Client: The target is an invasion associated locus B family protein from Methylobacterium tardum: MRLSFAASLALALLTPAAHAAEQLKDEAVTIGPWQVEATYKGQKFEHCVMSRETTDGMNVRFTRDADGLDLSMSSAKWKLGRGKSYPVELAAGTSVLKAEVAASGNGVSVPIKDDRFLKSLKLADSLEVRGEGSTIQVALDKSAAGLDRLESCYTKNLAPTETNPFVAPSKKP

The starting binder is this nanobody: EVQLVESGGGVVQPGGSLRLSCVASRIDFILKRVAWYRQTPGNQRDWLATIFQDGSTKYADSVKGRFTVSRDNAKNTVYLQMNSLRPEDTALYYCRDKVLDYWGQGTLVTVSS

A model of the two together, with the target as the first chain:
């Protein structure tokens, strides 16, 4: 009968190295349908993201970084001309903006720079992205709490940068 | 595959000026939203400025008033004009198209007397 020392193997799975690896990752916060999390390139903070997936498989992301807020949307079902721009109207409540979305792979993105529109994203029930042939609707349930968390995620991670002489500067990914 | 190409770096005395340029390696790629960064040894890459496709701009407080980002859409080129340069502006300077996430290899700026 080969009763292995499986108990010894199970004890090895609880090494401190495993716990240290888990603590290197920033924790995502769930706010209704939204996930809010910091993104790193290696050990260096890059930006914060507020994201959801719709029931039809579209991923919606608000990205906050140093130059502001970016809205992006993607779907595996889309075939877009990479690098092309498409005129749209962005509508949230009573606010309407004319903008251009820029295509990258199976997604599009657009900066959100208008302060009134940013406020409307917190107050409205839905965001409409009105294209020439169709309109995309994004539910904004809990968006006020999500966008507030997104901003605090970003400002919290802007703490003064500490120099680490044992880590080389990162190169382009 | 697209890369961005920075140029215009060099050695300059304190108080001097340099103009950096950012172009795409492929003629068929149109620059969209371009940001400038700099990096010194042992430090994170610092955001400096962004120019949006509509020509509007944003600046980090550390360079506001000294650096100006601009674009010439006819030449598909983005510029960083750096004035009143200081030794602490010595760094490797990068441009990035934030829509498609293309980077350059960087151009070195050295400010020393």
């Amino acid at each position: 009968m080969r009763l292995s020392f499986a108990a010894s193997l199970a004890l090895a799975l609880l090494t401190p190295a495993a716990h240290a690896a888990e603590q290197l990752k920033d924790e995502a916060v769930t706010i209704g349908p939204w996930q809010v999390e910091a993104t790193y390139k290696g050990q260096k903070f890059e930006h914060c993201v507020m994201s959801r997936e719709t029931t039809d498989g579209m991923n919606v992301r608000f990205t906050r970084d140093a130059d502001g807020l970016d809205l992006s949307m993607s779907s595996a079902k889309w075939k877009l001309g990479r690098g092309k721009s498409y005129p749209v109207e962005l509508a949230a409540g009573t606010s309407v903006l004319k903008a251009e979305v820029a295509a990258s792979g199976n997604g599009v993105s657009v900066p959100i720079k208008d302060d009134r529109f940013l406020k409307s994203l917190k107050l409205a029930d839905s965001l409409e992205v009105r294209g020439e042939g169709s309109t995309i609707q994004v539910a904004l349930d809990k968006s006020a709490a999500g966008l507030d968390r997104l901003e605090s995620c970003y400002t919290k991670n802007l703490a003064p940068t500490e120099t680490n002489p044992f880590v080389a500067p990162s190169k382009k990914p | 595959e697209v890369q961005l190409v920075e140029s215009g770096g060099g050695v300059v005395q304190p108080g001097g000026s340099l103009r950096l340029s950012c172009v795409a390696s492929r003629i068929d790629f149109i620059l969209k939203r371009v940001a400038w960064y700099r990096q010194t040894p042992g430090n994170q890459r610092d955001w400096l400025a962004t120019i949006f496709q509509d020509g509007s701009t944003k600046y980090a407080d550390s360079v506001k008033g000294r650096f100006t980002v601009s674009r010439d859409n006819a030449k598909n080129t983005v510029y960083l004009q750096m004035n009143s340069l200081r030794p602490e502006d010595t760094a490797l300077y990068y441009c990035r198209d934030k829509v498609l996430d293309y980077w350059g290899q960087g151009t070195l700026v050295t400010v020393s007397s």

What is the site like?

Consultant: Its strands and loops present an acidic patch (D65, D67, D70), basic R82 and K113, and small residues from A102 to S104, near S109 and P111. Numbering is sequential along each chain, not by an antibody scheme. All structures and binding effects here are computed, not measured.

Client: The first candidate combines R33S in CDR1 with K98A in CDR3. Is it a stronger binder than the start, or a weaker one?

Consultant: A weaker one, by prediction. Binder R33 loses its salt bridge to target D70, and K98 its bridges to D65 and D67. The nanobody sits differently, with a backbone hydrogen bond from its A98 to target T135. Removing both charges probably loosens its hold on the acidic patch.

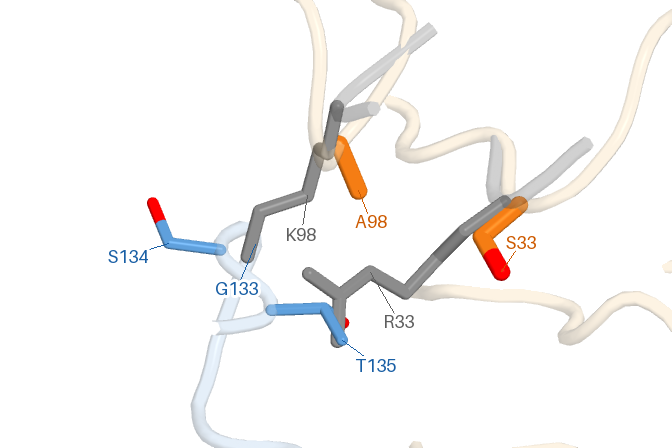
R33S and K98A near target G133, S134 and T135, with the old binder laid onto the new pose (old side chains gray, new orange, target blue). Throughout, dashed lines are the polar contacts of just the one model drawn; the text goes by what most predictions agree on, which may be fewer bonds.

Client: Briefly: K32R in CDR1 plus K98E, and binding?

Consultant: Predicted to impair it greatly. Binder K32 originally hydrogen-bonds to target S85 and the G83 backbone, but this candidate has no reliable placement. Glutamate facing target D65 and D67 would plausibly be repelled, though neither replacement is isolated.

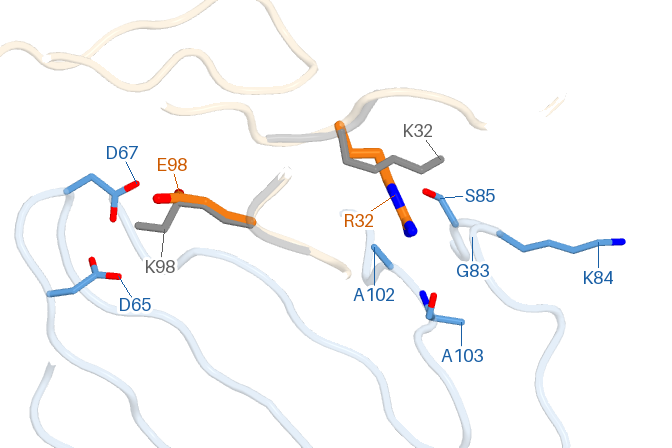
K32R and K98E laid onto the earlier pose, near target D65, D67, G83 and S85.

Client: What is the expected outcome of F52L in CDR2 with K98I?

Consultant: Likely much impaired relative to the start. No convincing pose emerges. The binder gives up a ring resting against target D67, P111 and K113, along with the lysine's salt bridges, and either loss could matter.

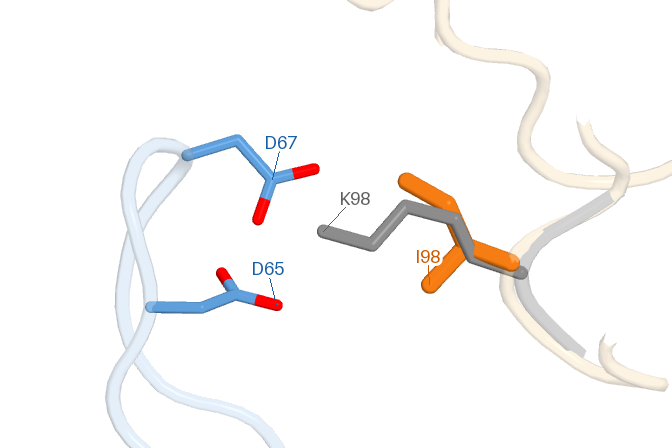
K98I laid onto the earlier pose, beside target D65 and D67.

Client: In which direction does R33Y, with Q53M in CDR2, push binding?

Consultant: Upward, in the model, making this the incumbent, the design to build on. Binder Y33 trades the salt bridge to target D70 for a hydrogen bond and packing against D70 and P111. Where glutamine grazes target S85 and E100, methionine lies against E100 and A102. The pose shifts, and binder R96 gains a salt bridge to target D65. Better packing may help, but the credit belongs to the pair.

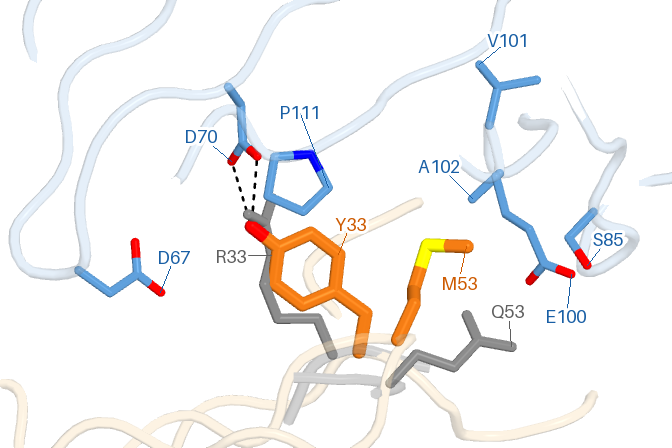
R33Y and Q53M with target D70, E100, A102 and P111.

Client: Does F29Y in CDR1 make a stronger binder than the incumbent, or a weaker one?

Consultant: A stronger one, as predicted, so it is carried forward. Phenylalanine only brushes target G83, whereas tyrosine settles against R82 and G83. Its hydroxyl may suit this polar loop, although no hydrogen bond appears.

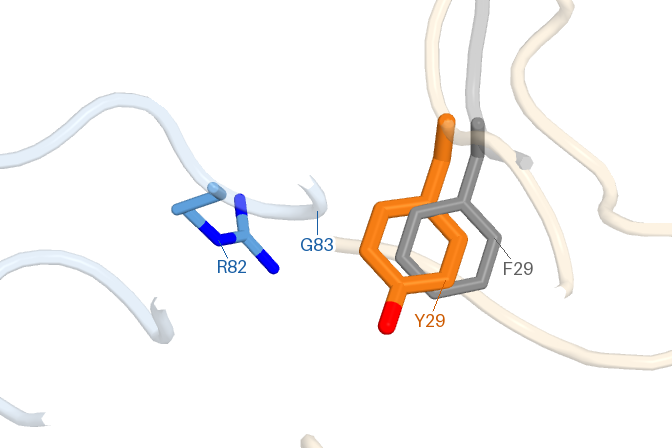
F29Y beside target R82 and G83.

Client: Briefly: K32L and binding?

Consultant: Predicted to impair it. Binder K32 now hydrogen-bonds to target S85 and forms a salt bridge with E100. Leucine instead leans on target G83 and K84, while binder Y29 loses G83. New hydrogen bonds from framework Y37 and G42 apparently fail to compensate.

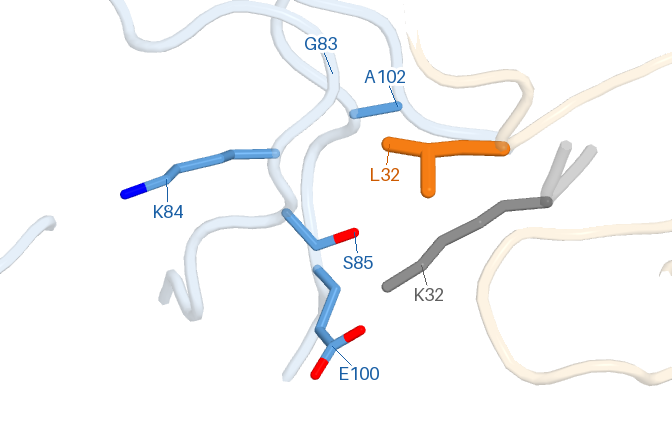
K32L with target G83, K84, S85 and E100.

Client: What is the expected outcome of R96L in CDR3?

Consultant: Likely far weaker than the incumbent. Leucine cannot form the salt bridge to target D65, and the nanobody finds no dependable pose, suggesting that this bridge is an anchor.

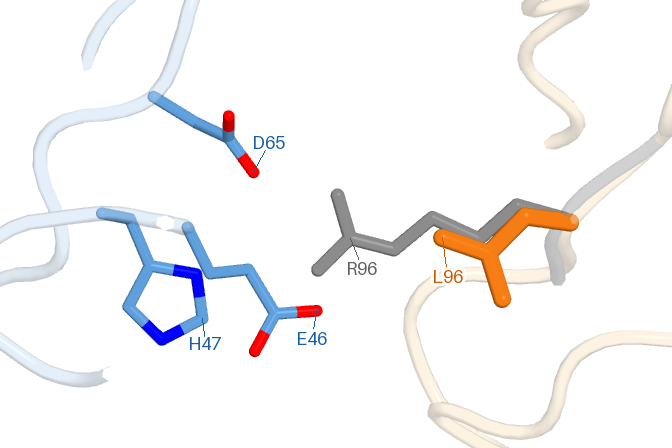
R96L laid onto the earlier pose, near target E46, H47 and D65.

Client: And which way does R96H push binding?

Consultant: Sharply downward, by prediction. Histidine keeps no lasting contact with the target. Shorter than arginine and mostly uncharged, it probably cannot pair with target D65 either.

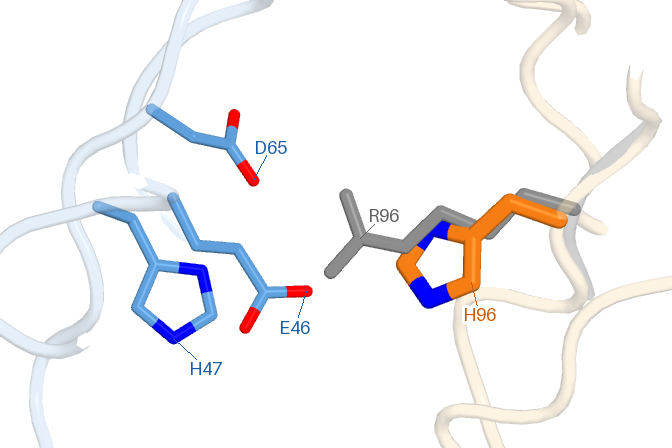
R96H near target E46, H47 and D65.

Client: Is Y29K, with S56F in CDR2, stronger or weaker?

Consultant: Far weaker in the model, with no trustworthy placement. The replacements remove the ring lying against target R82 and G83, and the hydroxyl bonded to target K113. Lysine might also repel R82, but the effects cannot be separated.

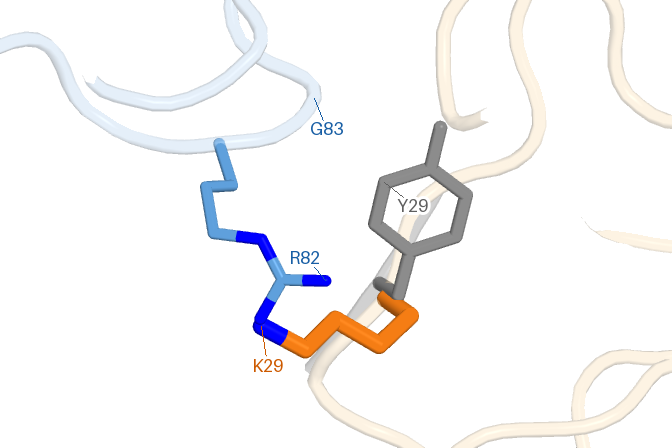
Y29K laid onto the earlier pose, beside target R82 and G83.

Client: Briefly: M53L plus L100F in CDR3?

Consultant: Expected to impair binding greatly. In the incumbent, M53 touches target A102 and P111, and leucine keeps only P111. Binder F100 adds target A103 to the existing S104 contact, but binder Y29 loses R82 and G83. Those losses may outweigh the gain.

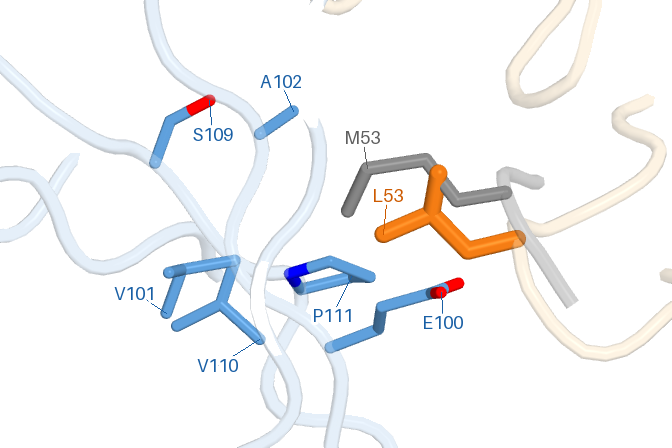
M53L with target E100, A102 and P111.

Client: What should I expect from V99A in CDR3?

Consultant: Likely impaired binding. Valine's packing against target A102 gives way to a backbone hydrogen bond with S109. The pose shifts, adding framework contacts but costing binder Y29, K32 and M53 their links to target R82, S85 and P111, respectively. Valine's bulk may help seat the loops.

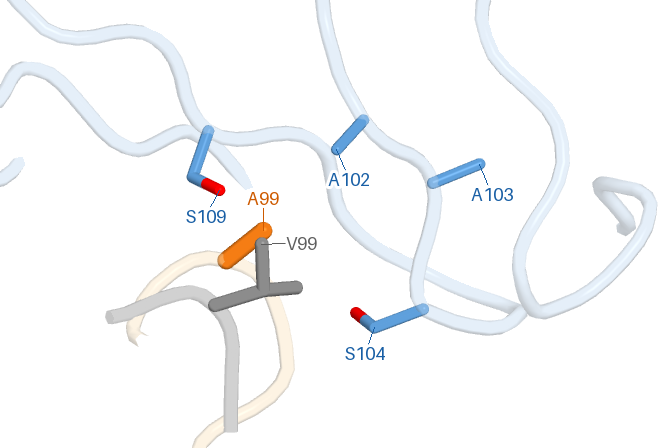
V99A with target A102, A103, S104 and S109.

Client: In which direction does F52V push binding?

Consultant: Steeply downward, as computed. The binder's phenylalanine rests on target P111 and K113, which valine scarcely reaches, and contacts around binder Y29 and M53 rearrange. A broad ring seems better suited to covering the proline and the lysine's hydrocarbon stem.

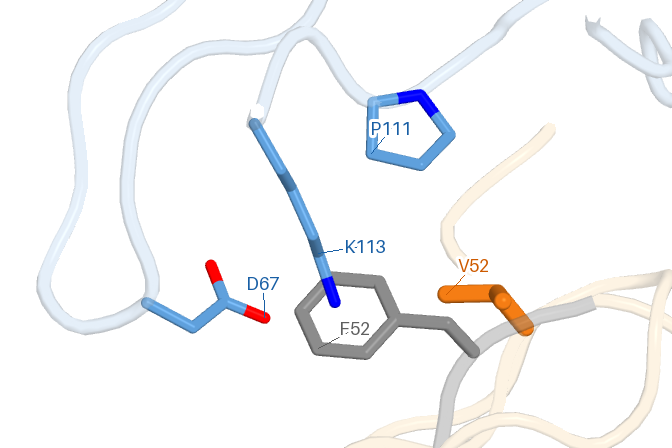
F52V with target D67, P111 and K113.

Client: Is K32P with L100N stronger than the incumbent, or weaker?

Consultant: Stronger, by prediction, and both replacements are kept. Binder L100 simply rests against target S104. Asparagine retains that contact, packs against R82, and hydrogen-bonds to R82 and the A103 backbone. Proline surrenders lysine's bonds to target S85 and E100 and just skims A102. As the pose shifts, binder M53 trades target P111 for E100, binder V99 gains S109, and binder K98 loses a bridge to D70. The new hydrogen bonds are a plausible cause, but neither replacement is tested alone.

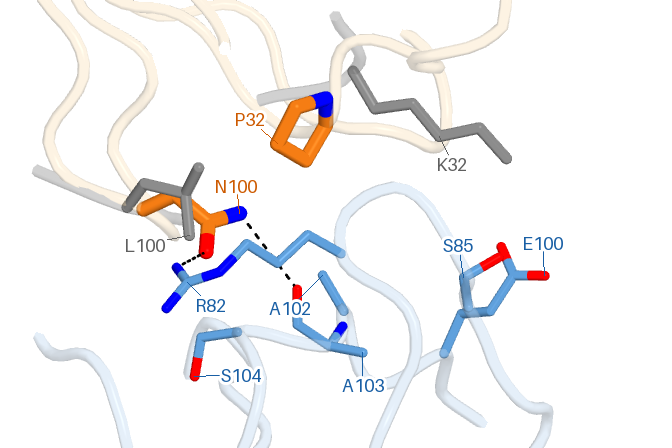
K32P and L100N with target R82, S85, E100, A103 and S104.

Client: Briefly: Y33N plus M53K, and binding?

Consultant: Predicted to impair it. Binder N33 loses tyrosine's hold on target D70 and hardly meets P111. Binder K53 hydrogen-bonds to target S85, replacing methionine's packing across S85, E100 and A102, and binder V99 loses S109. Reduced surface coverage is a likely explanation.

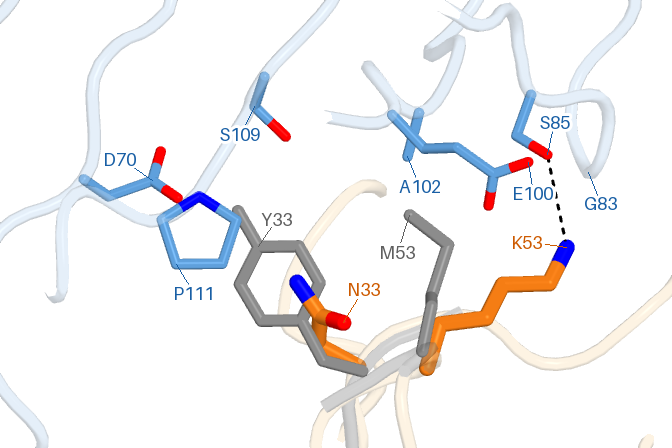
Y33N and M53K with target D70, S85, E100, A102 and P111.

Client: What is the expected outcome of V99F with Y102H, both in CDR3?

Consultant: Likely much impaired. Binder F99 touches more of the target, adding A103 and S104, while H102 loses tyrosine's faint contact with target R82. Binder N100 gains a hydrogen bond to S104 but lets go of R82, and binder M53 loses E100. The larger ring may displace its neighbours, though histidine could contribute.

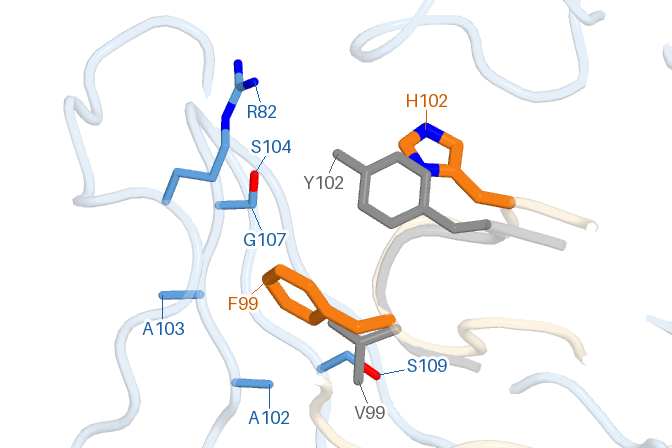
V99F and Y102H with target R82, A102, A103, S104 and S109.

Client: Which way does V99D push binding?

Consultant: Far downward in the prediction, leaving no credible pose. Valine fits against target A102 and S109, where aspartate would probably bury a charge without a positive partner.

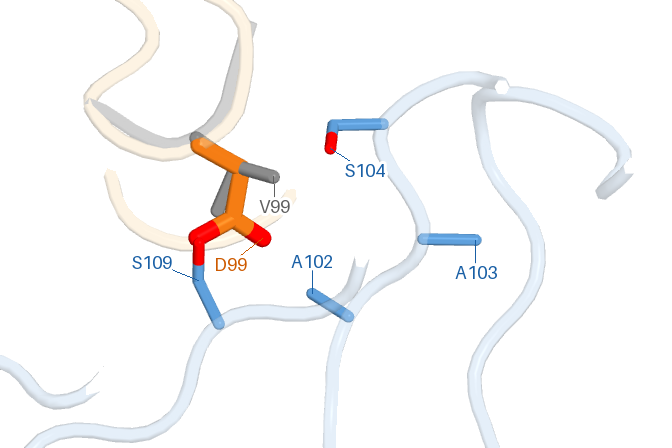
V99D laid onto the earlier pose, near target A102, A103, S104 and S109.

Client: Which design is best overall?

Consultant: The one carrying F29Y, K32P, R33Y, Q53M and L100N, predicted to bind far better than the start, with a confidently modelled interface: EVQLVESGGGVVQPGGSLRLSCVASRIDYILPYVAWYRQTPGNQRDWLATIFMDGSTKYADSVKGRFTVSRDNAKNTVYLQMNSLRPEDTALYYCRDKVNDYWGQGTLVTVSS

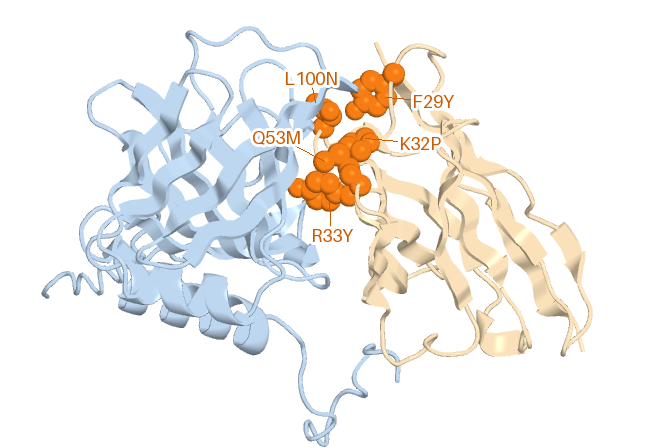
The whole final complex, target pale blue and binder pale orange, with side chains that differ from the start as orange spheres.

Client: So what does this target want from a binder?

Consultant: The predictions favor positive binder residues at the acidic patch: R96 against target D65, and K98 against D65 and D67, although K98 is only ever changed alongside another residue. They favor aromatic binder residues nearby: Y29 on target R82 and G83, Y33 on D70 and P111, and F52 on P111 and K113. Around target A102, they prefer the binder's compact V99 and, on paired evidence, flexible M53 and hydrogen-bonding N100. Binder W47, T50 and K58 also contact target D67, and binder D54 and S56 engage K113, though none is tested individually.

They argue against removing the positive charges at binder positions 96 and 98, shrinking the ring at 52, or making 99 smaller, acidic or possibly bulkier. Extra contact at one position can come with larger losses elsewhere.